# Tuning a minibinder against a four helix bundle protein

The surface this binder covers is a broad, mostly helical stretch of a four helix bundle protein from Bacteroidota. Hydrophobic side chains lie along the helices, interspersed with arginine and lysine, whose long stems offer packing surface as well as a charged tip. The binder is an 89-residue helical miniprotein that meets this surface mainly with its first, second and fifth helices.

Target sequence: MSKSIVSEKAYAFAVRVVRMYQHLSKDKKEFILSKQVLRSGTSIGANVEEATGGQSTADFIHKLSIARKEARETSYWLRLLHETGYIETKHFESIQADCL

Starting binder sequence: NSLGSDDDEQDLFRLAGVLAAISEADLFRRIIFKARVVAGEVSAGDSSADLLALGDAEIEARLKAADSVLTDEDLMDVLDEYLLELENQ

In silico complex, binder last:
């Protein structure tokens, strides 16, 4: 029926992570960092999905805590891929502009 | 190769950054406030600033009490609203 905005965003993110993994591994021949981001990035959506169907407030909080930890790890890998020239993001440029 | 546009890579970085920005303390207060609204103690437009003064033990107790008040849909509403606010930061 209806789905939460968070659940839809997390699934869309997981799909994009898989496609980024395919590009990095197939086209860029990057096999190490791409596997790390694949694991951590798809785990975000899995844990958000678990939180959306949680049995209690405590379970909801616990699953989101796991998803947040995985999102922090994913953010780290994305920054590393950006710094090493495998991806570019306007977010990095925006952060630099804010430091004026 | 279609995956390589700045827009696709920016979307991945932004979403990961937004999810990493979740503060547990803010999430707890938002859940507690939602429980107060559902219980009829406050209105949805009221200030929640008084929740900033709660200590850890009081937060924990109120989160446990929220279990009897909030539905899965209520918790999802809290999360959706929080993430939308984080995206606007």
């Amino acid at each position: 029926m209806s789905k939460s905005i968070v659940s839809e965003k997390a699934y869309a993110f997981a799909v994009r992570v898989v496609r980024m993994y395919q590009h990095l591994s197939k086209d860029k021949k990057e096999f190490i960092l791409s596997k790390q981001v694949l694991r951590s990035g798809t785990s975000i959506g899995a844990n958000v999905e678990e939180a959306t169907g949680g049995q209690s407030t405590a379970d909801f909080i616990h699953k989101l805590s796991i998803a947040r930890k995985e999102a922090r790890e994913t953010s780290y890998w994305l920054r590393l891929l950006h710094e090493t020239g495998y991806i570019e993001t306007k977010h990095f440029e925006s952060i630099q502009a804010d430091c004026l | 190769n279609s995956l390589g546009s700045d827009d696709d890579e920016q979307d991945l970085f932004r979403l990961a950054g937004v999810l990493a920005a979740i503060s547990e303390a803010d999430l707890f207060r938002r859940i507690i406030f939602k429980a107060r609204v559902v219980a009829g103690e406050v209105s949805a437009g009221d200030s929640s600033a008084d929740l900033l003064a709660l200590g850890d033990a009081e937060i924990e107790a109120r989160l446990k009490a929220a279990d009897s008040v909030l539905t899965d849909e209520d918790l999802m509403d809290v999360l959706d609203e929080y993430l939308l606010e984080l995206e606007n930061q």

All structures and binding changes here are computed predictions, with no measurement behind them. Each design mutates the running best, initially the starting binder, and is compared with it. Mutations always refer to binder residues.

## Design 1: L3F/D11E

The L3F/D11E mutant is predicted to bind the target more avidly than the running best. In the binder's opening loop, L3 rests on target R19 and M20, and the larger F3 also reaches target H23. In helix 1, E11 stays against target R16 but lacks the salt bridge that D11 made. The ring's extra reach may explain the gain, though neither mutation is tested alone. Both carry forward.

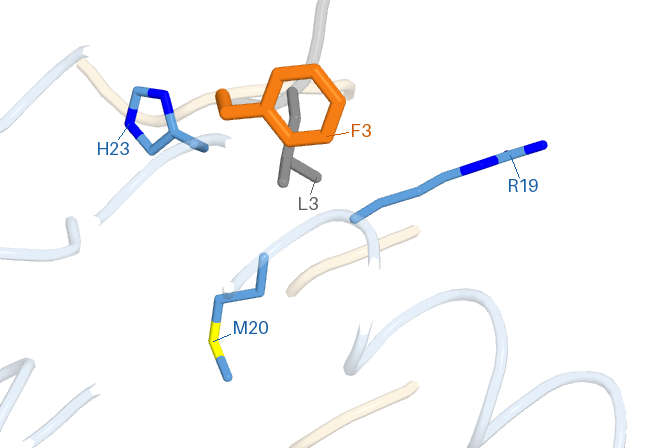
L3F beside target R19, M20 and H23, with the old side chain gray, the new one orange and target residues blue. These views use one predicted model apiece and draw its polar contacts as dashes; only those that persist from model to model count as bonds in the text.

## Design 2: M76F

Set against the running best, the M76F variant has inferior computed binding. M76, in binder helix 5, lies against target S4, T52 and F60. Phenylalanine keeps these neighbors and adds target V6 and A51, so the local contacts do not explain the drop. Methionine stays.

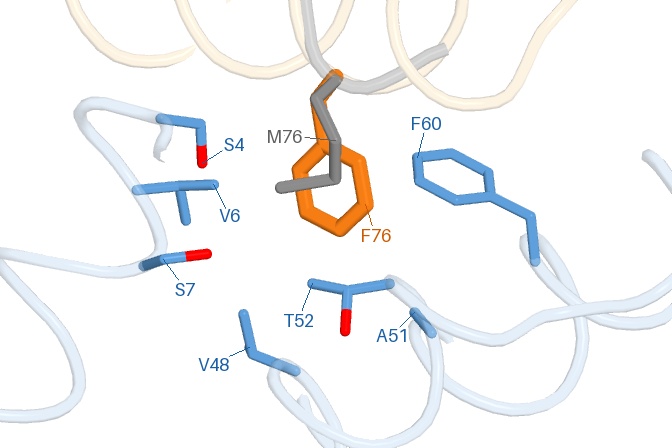
M76F among target S4, V6, A51, T52 and F60.

## Design 3: N1Y/L79H

N1Y/L79H greatly weakens predicted affinity. Binder N1 has no steady partner, whereas L79 in helix 5 sits against the hydrophobic target residues V6, F60 and L64. A polar histidine would plausibly suit that patch poorly, but the mutant cannot be placed on the target with confidence, and two residues change at once. Neither mutation is kept.

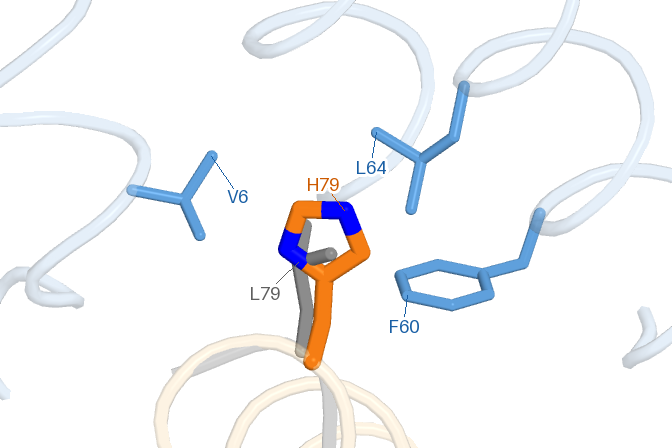
L79H with target V6, F60 and L64.

## Design 4: L75Y

The modelled complex with the L75Y variant is about as tight as that with the running best. Like leucine, tyrosine at this helix 5 position contacts target T57 and F60, and it adds hydrogen bonds to the side chain and backbone of T57. Meanwhile, binder D67 loses its packing with target T57, and binder M76 with target F60, which may cancel the benefit. Leucine stays.

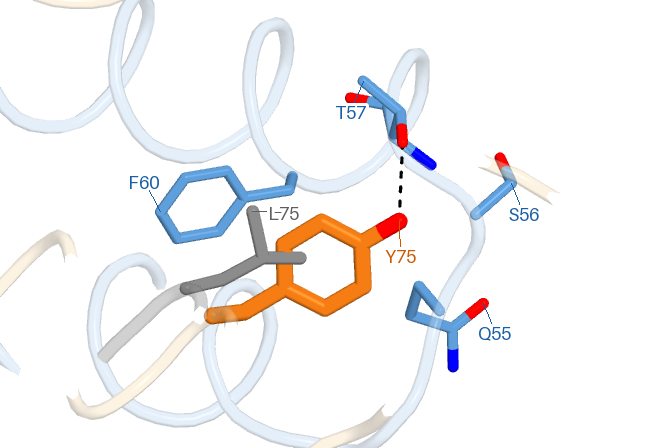
L75Y near target Q55, S56, T57 and F60.

## Design 5: F3K/D8E

The F3K/D8E mutant is expected to bind less avidly than the running best. Lysine gives up the ring's contacts with target R19, M20 and H23 and ends up near target K90, another positive charge. In binder helix 1, the salt bridge from D8 to target R16 dwindles to a glancing touch from E8. Either loss could matter, and both mutations are dropped.

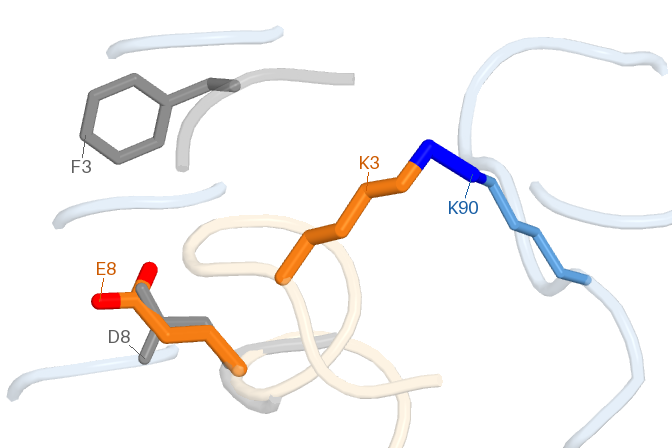
F3K/D8E with target K90, the old binder overlaid on the new pose.

## Design 6: L19M

Compared with the running best, the L19M variant shows superior predicted binding. L19, in binder helix 1, only grazes target I44, R68 and A71, while methionine settles against I44. Its longer, unbranched chain probably reaches a hydrophobic surface that leucine cannot quite cover. Binder A20 loses a backbone hydrogen bond to target R72, yet L19M joins the running best.

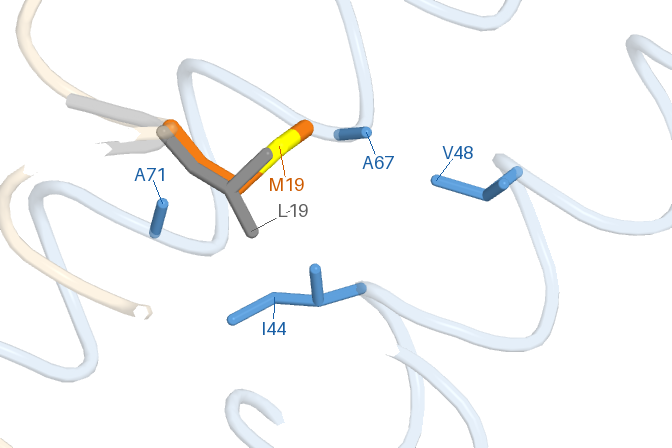
L19M among target I44, V48, A67 and A71.

## Design 7: A21S/I22L

A21S/I22L leaves computed affinity about where it is. Position 21, in binder helix 1, has no lasting target contact as either alanine or serine. In the following loop, L22 leans on target R68 as I22 did and adds a backbone hydrogen bond to it, to no evident advantage. The running best is unchanged.

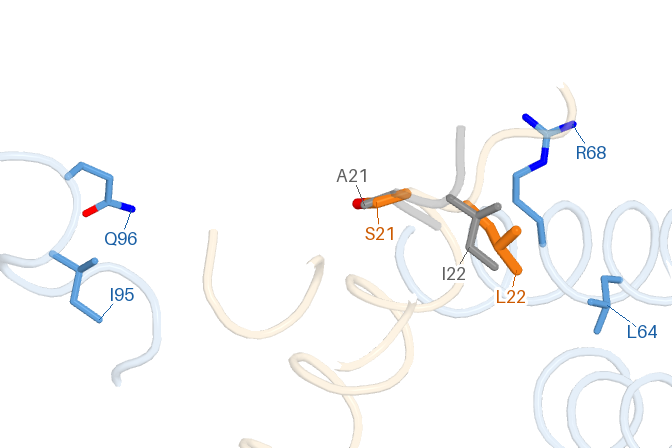
A21S/I22L with target L64, R68, I95 and Q96.

## Design 8: D8G/L12R

The complex with the D8G/L12R variant is predicted to be far less tight than that with the running best. L12, in binder helix 1, nestles among target F13, R16, V17, M20 and L78. Arginine leaves this site and merely brushes target S94, A97 and D98 as the binder shifts position. Glycine also removes the salt bridge from binder D8 to target R16. Putting a charge into a greasy site and a flexible glycine into a helix could both be costly. Neither is kept.

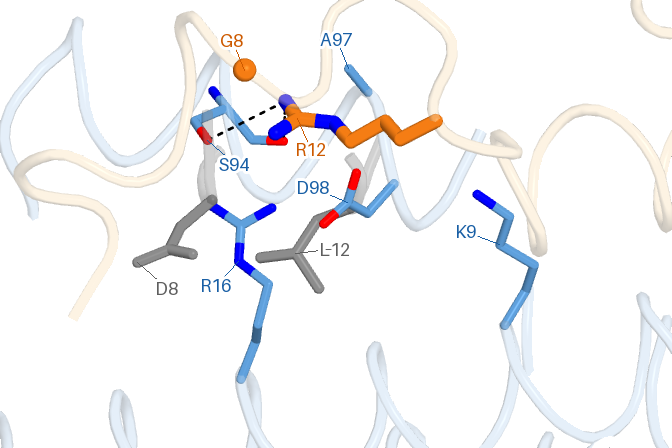
D8G/L12R with target K9, R16, S94, A97 and D98, the old binder overlaid on the new pose.

## Design 9: L83F

The L83F mutant is expected to bind more avidly than the running best. In binder helix 5, L83 touches target V6, and phenylalanine extends to target K9 too, while neighboring binder L84 gains contact with target I5. This added packing may outweigh the contacts lost elsewhere with target T89 and R68. L83F carries forward.

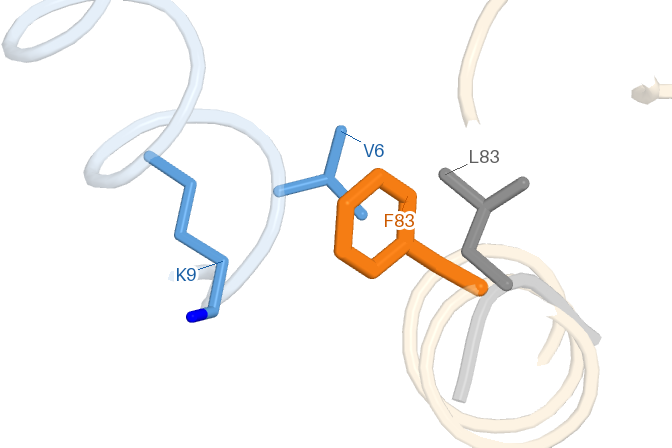
L83F beside target V6 and K9.

## Design 10: F3D

Against the running best, the F3D variant's modelled binding is inferior. Aspartate finds no steady partner where the ring covered target R19, M20 and H23, and binder N1 loses a backbone hydrogen bond to R19. Despite the arginine, this patch seems to prefer hydrophobic bulk to a negative charge, and lysine also failed to engage it in design 5. F3 stays.

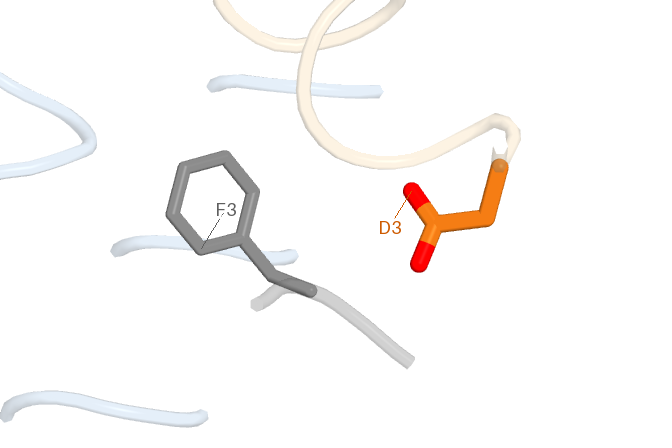
F3D with the old binder overlaid on the new pose and no target residue near enough to draw.

## Design 11: E87L

E87L weakens predicted affinity for the target. E87, in binder helix 5, forms a salt bridge with target K9. Leucine cannot pair with that charge and makes no stable contact in exchange, which likely accounts for the decline. Glutamate is retained.

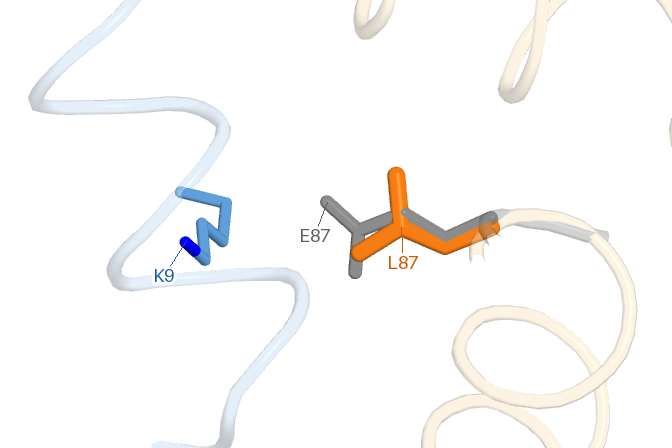
E87L with target K9.

## Design 12: L12F

The computed complex with the L12F variant is less tight than that with the running best. Phenylalanine touches the same target residues as leucine: F13, R16, V17, M20 and L78. Nearby, however, binder E9 trades target E88 for H91, and binder F13 loses target R79. The ring may be too bulky to fit without nudging helix 1. Leucine stays.

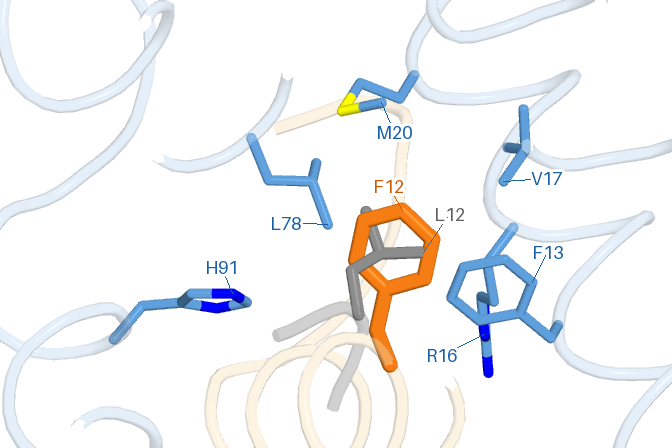
L12F among target F13, R16, V17, M20, L78 and H91.

## Design 13: I31W

The I31W mutant is predicted to bind far less avidly than the running best. I31, in binder helix 2, fits against target T57, F60 and I61. Tryptophan keeps the latter two but loses T57, and hydrogen bonds to target R19 and E88 disappear elsewhere. The large indole probably crowds a site suited to a compact side chain. Isoleucine is retained.

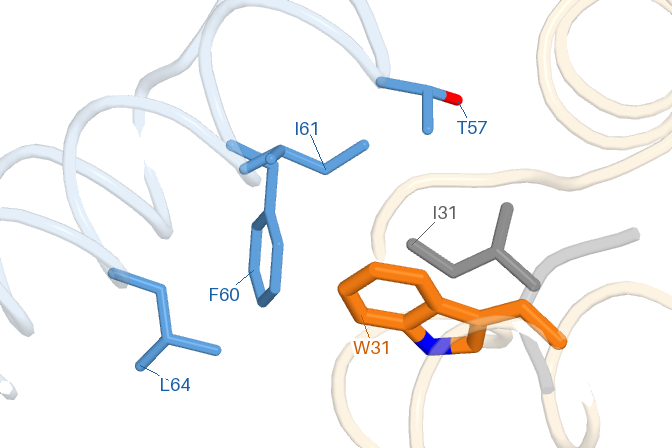
I31W beside target T57, F60, I61 and L64.

## Design 14: L15F

Set beside the running best, the L15F variant has superior computed binding. L15, in binder helix 1, contacts only target F13, whereas phenylalanine spans target K9, A10, F13 and I44. Unlike position 12, a turn away, this position appears to have spare room for a ring to fill. L15F carries forward.

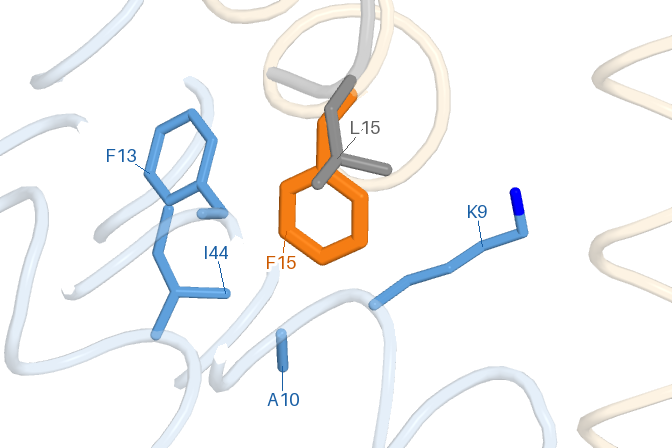
L15F among target K9, A10, F13 and I44.

## Design 15: M76F

M76F, now in a binder that has acquired L15F/L19M/L83F, leaves predicted affinity essentially as is. The ring keeps methionine's contacts with target S4, T52 and F60 and adds A51. The contacts do not explain why the penalty of design 2 disappears, but the extra bulk helps in neither setting. Methionine stays.

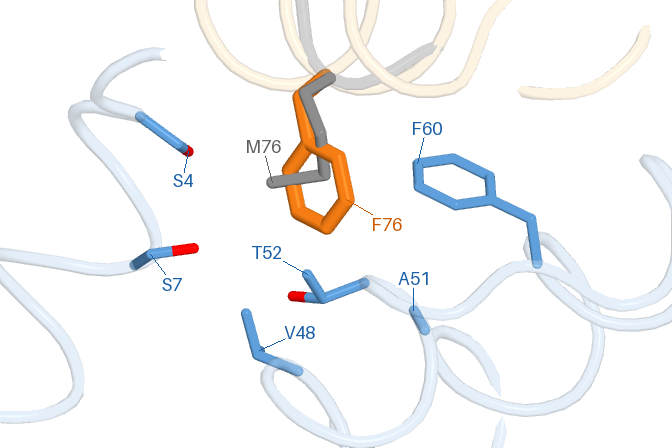
M76F with target S4, S7, V48, A51, T52 and F60.

## Design 16: F83V

The modelled complex with the F83V variant is about as tight as that with the running best. Valine holds on to target V6 but loses K9, while binder E87 picks up packing with that lysine and binder M19 with target V6. These adjustments may compensate, although other contacts are lost. The gain in design 9 therefore does not mean that a ring is required here. F83 is kept.

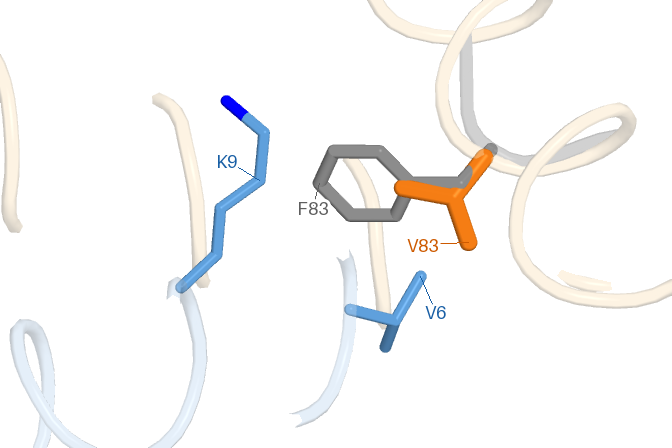
F83V beside target V6 and K9.

## Design 17: L84I

The L84I mutant is expected to bind much as the running best does. L84, in binder helix 5, rests on target I5, which isoleucine only skims. That contact apparently contributes little, and leucine stays.

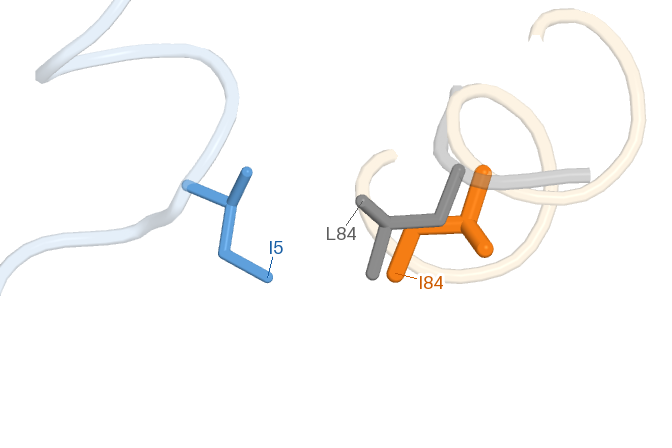
L84I next to target I5.

## The best design overall

The best design is design 14, which carries L3F/D11E/L15F/L19M/L83F. It is predicted to bind far better than the starting binder, and its interface is modelled with confidence.

Final binder sequence: NSFGSDDDEQELFRFAGVMAAISEADLFRRIIFKARVVAGEVSAGDSSADLLALGDAEIEARLKAADSVLTDEDLMDVLDEYFLELENQ

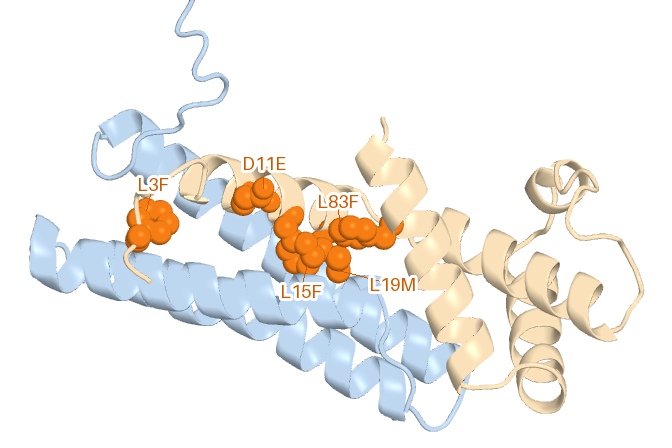
The whole final complex, with the target pale blue, the binder pale orange and the side chains that differ from the start as orange spheres.

## What this target wants from a binder

The predictions favor hydrophobic side chains sized to each site. In the binder's opening loop and first helix, that means phenylalanine at 3 against target R19, M20 and H23, leucine at 12 in the patch around target F13, and phenylalanine at 15 and methionine at 19 reaching target I44. Around target F60, they favor a compact isoleucine at binder position 31 and, less certainly, leucine at 79. At binder position 83, phenylalanine beats leucine, though valine does about as well in the final setting.

Charge is favored where it has a partner: glutamate at binder position 87 for target K9, and possibly aspartate at 8 for target R16, although position 8 never changes alone. The substitutions tried at binder positions 21, 22, 75, 76 and 84 bring no predicted gain. The things to avoid, by these predictions, are a charge at binder position 3 and probably at 12, the loss of the salt bridge at 87, and bulky rings at 12 or 31.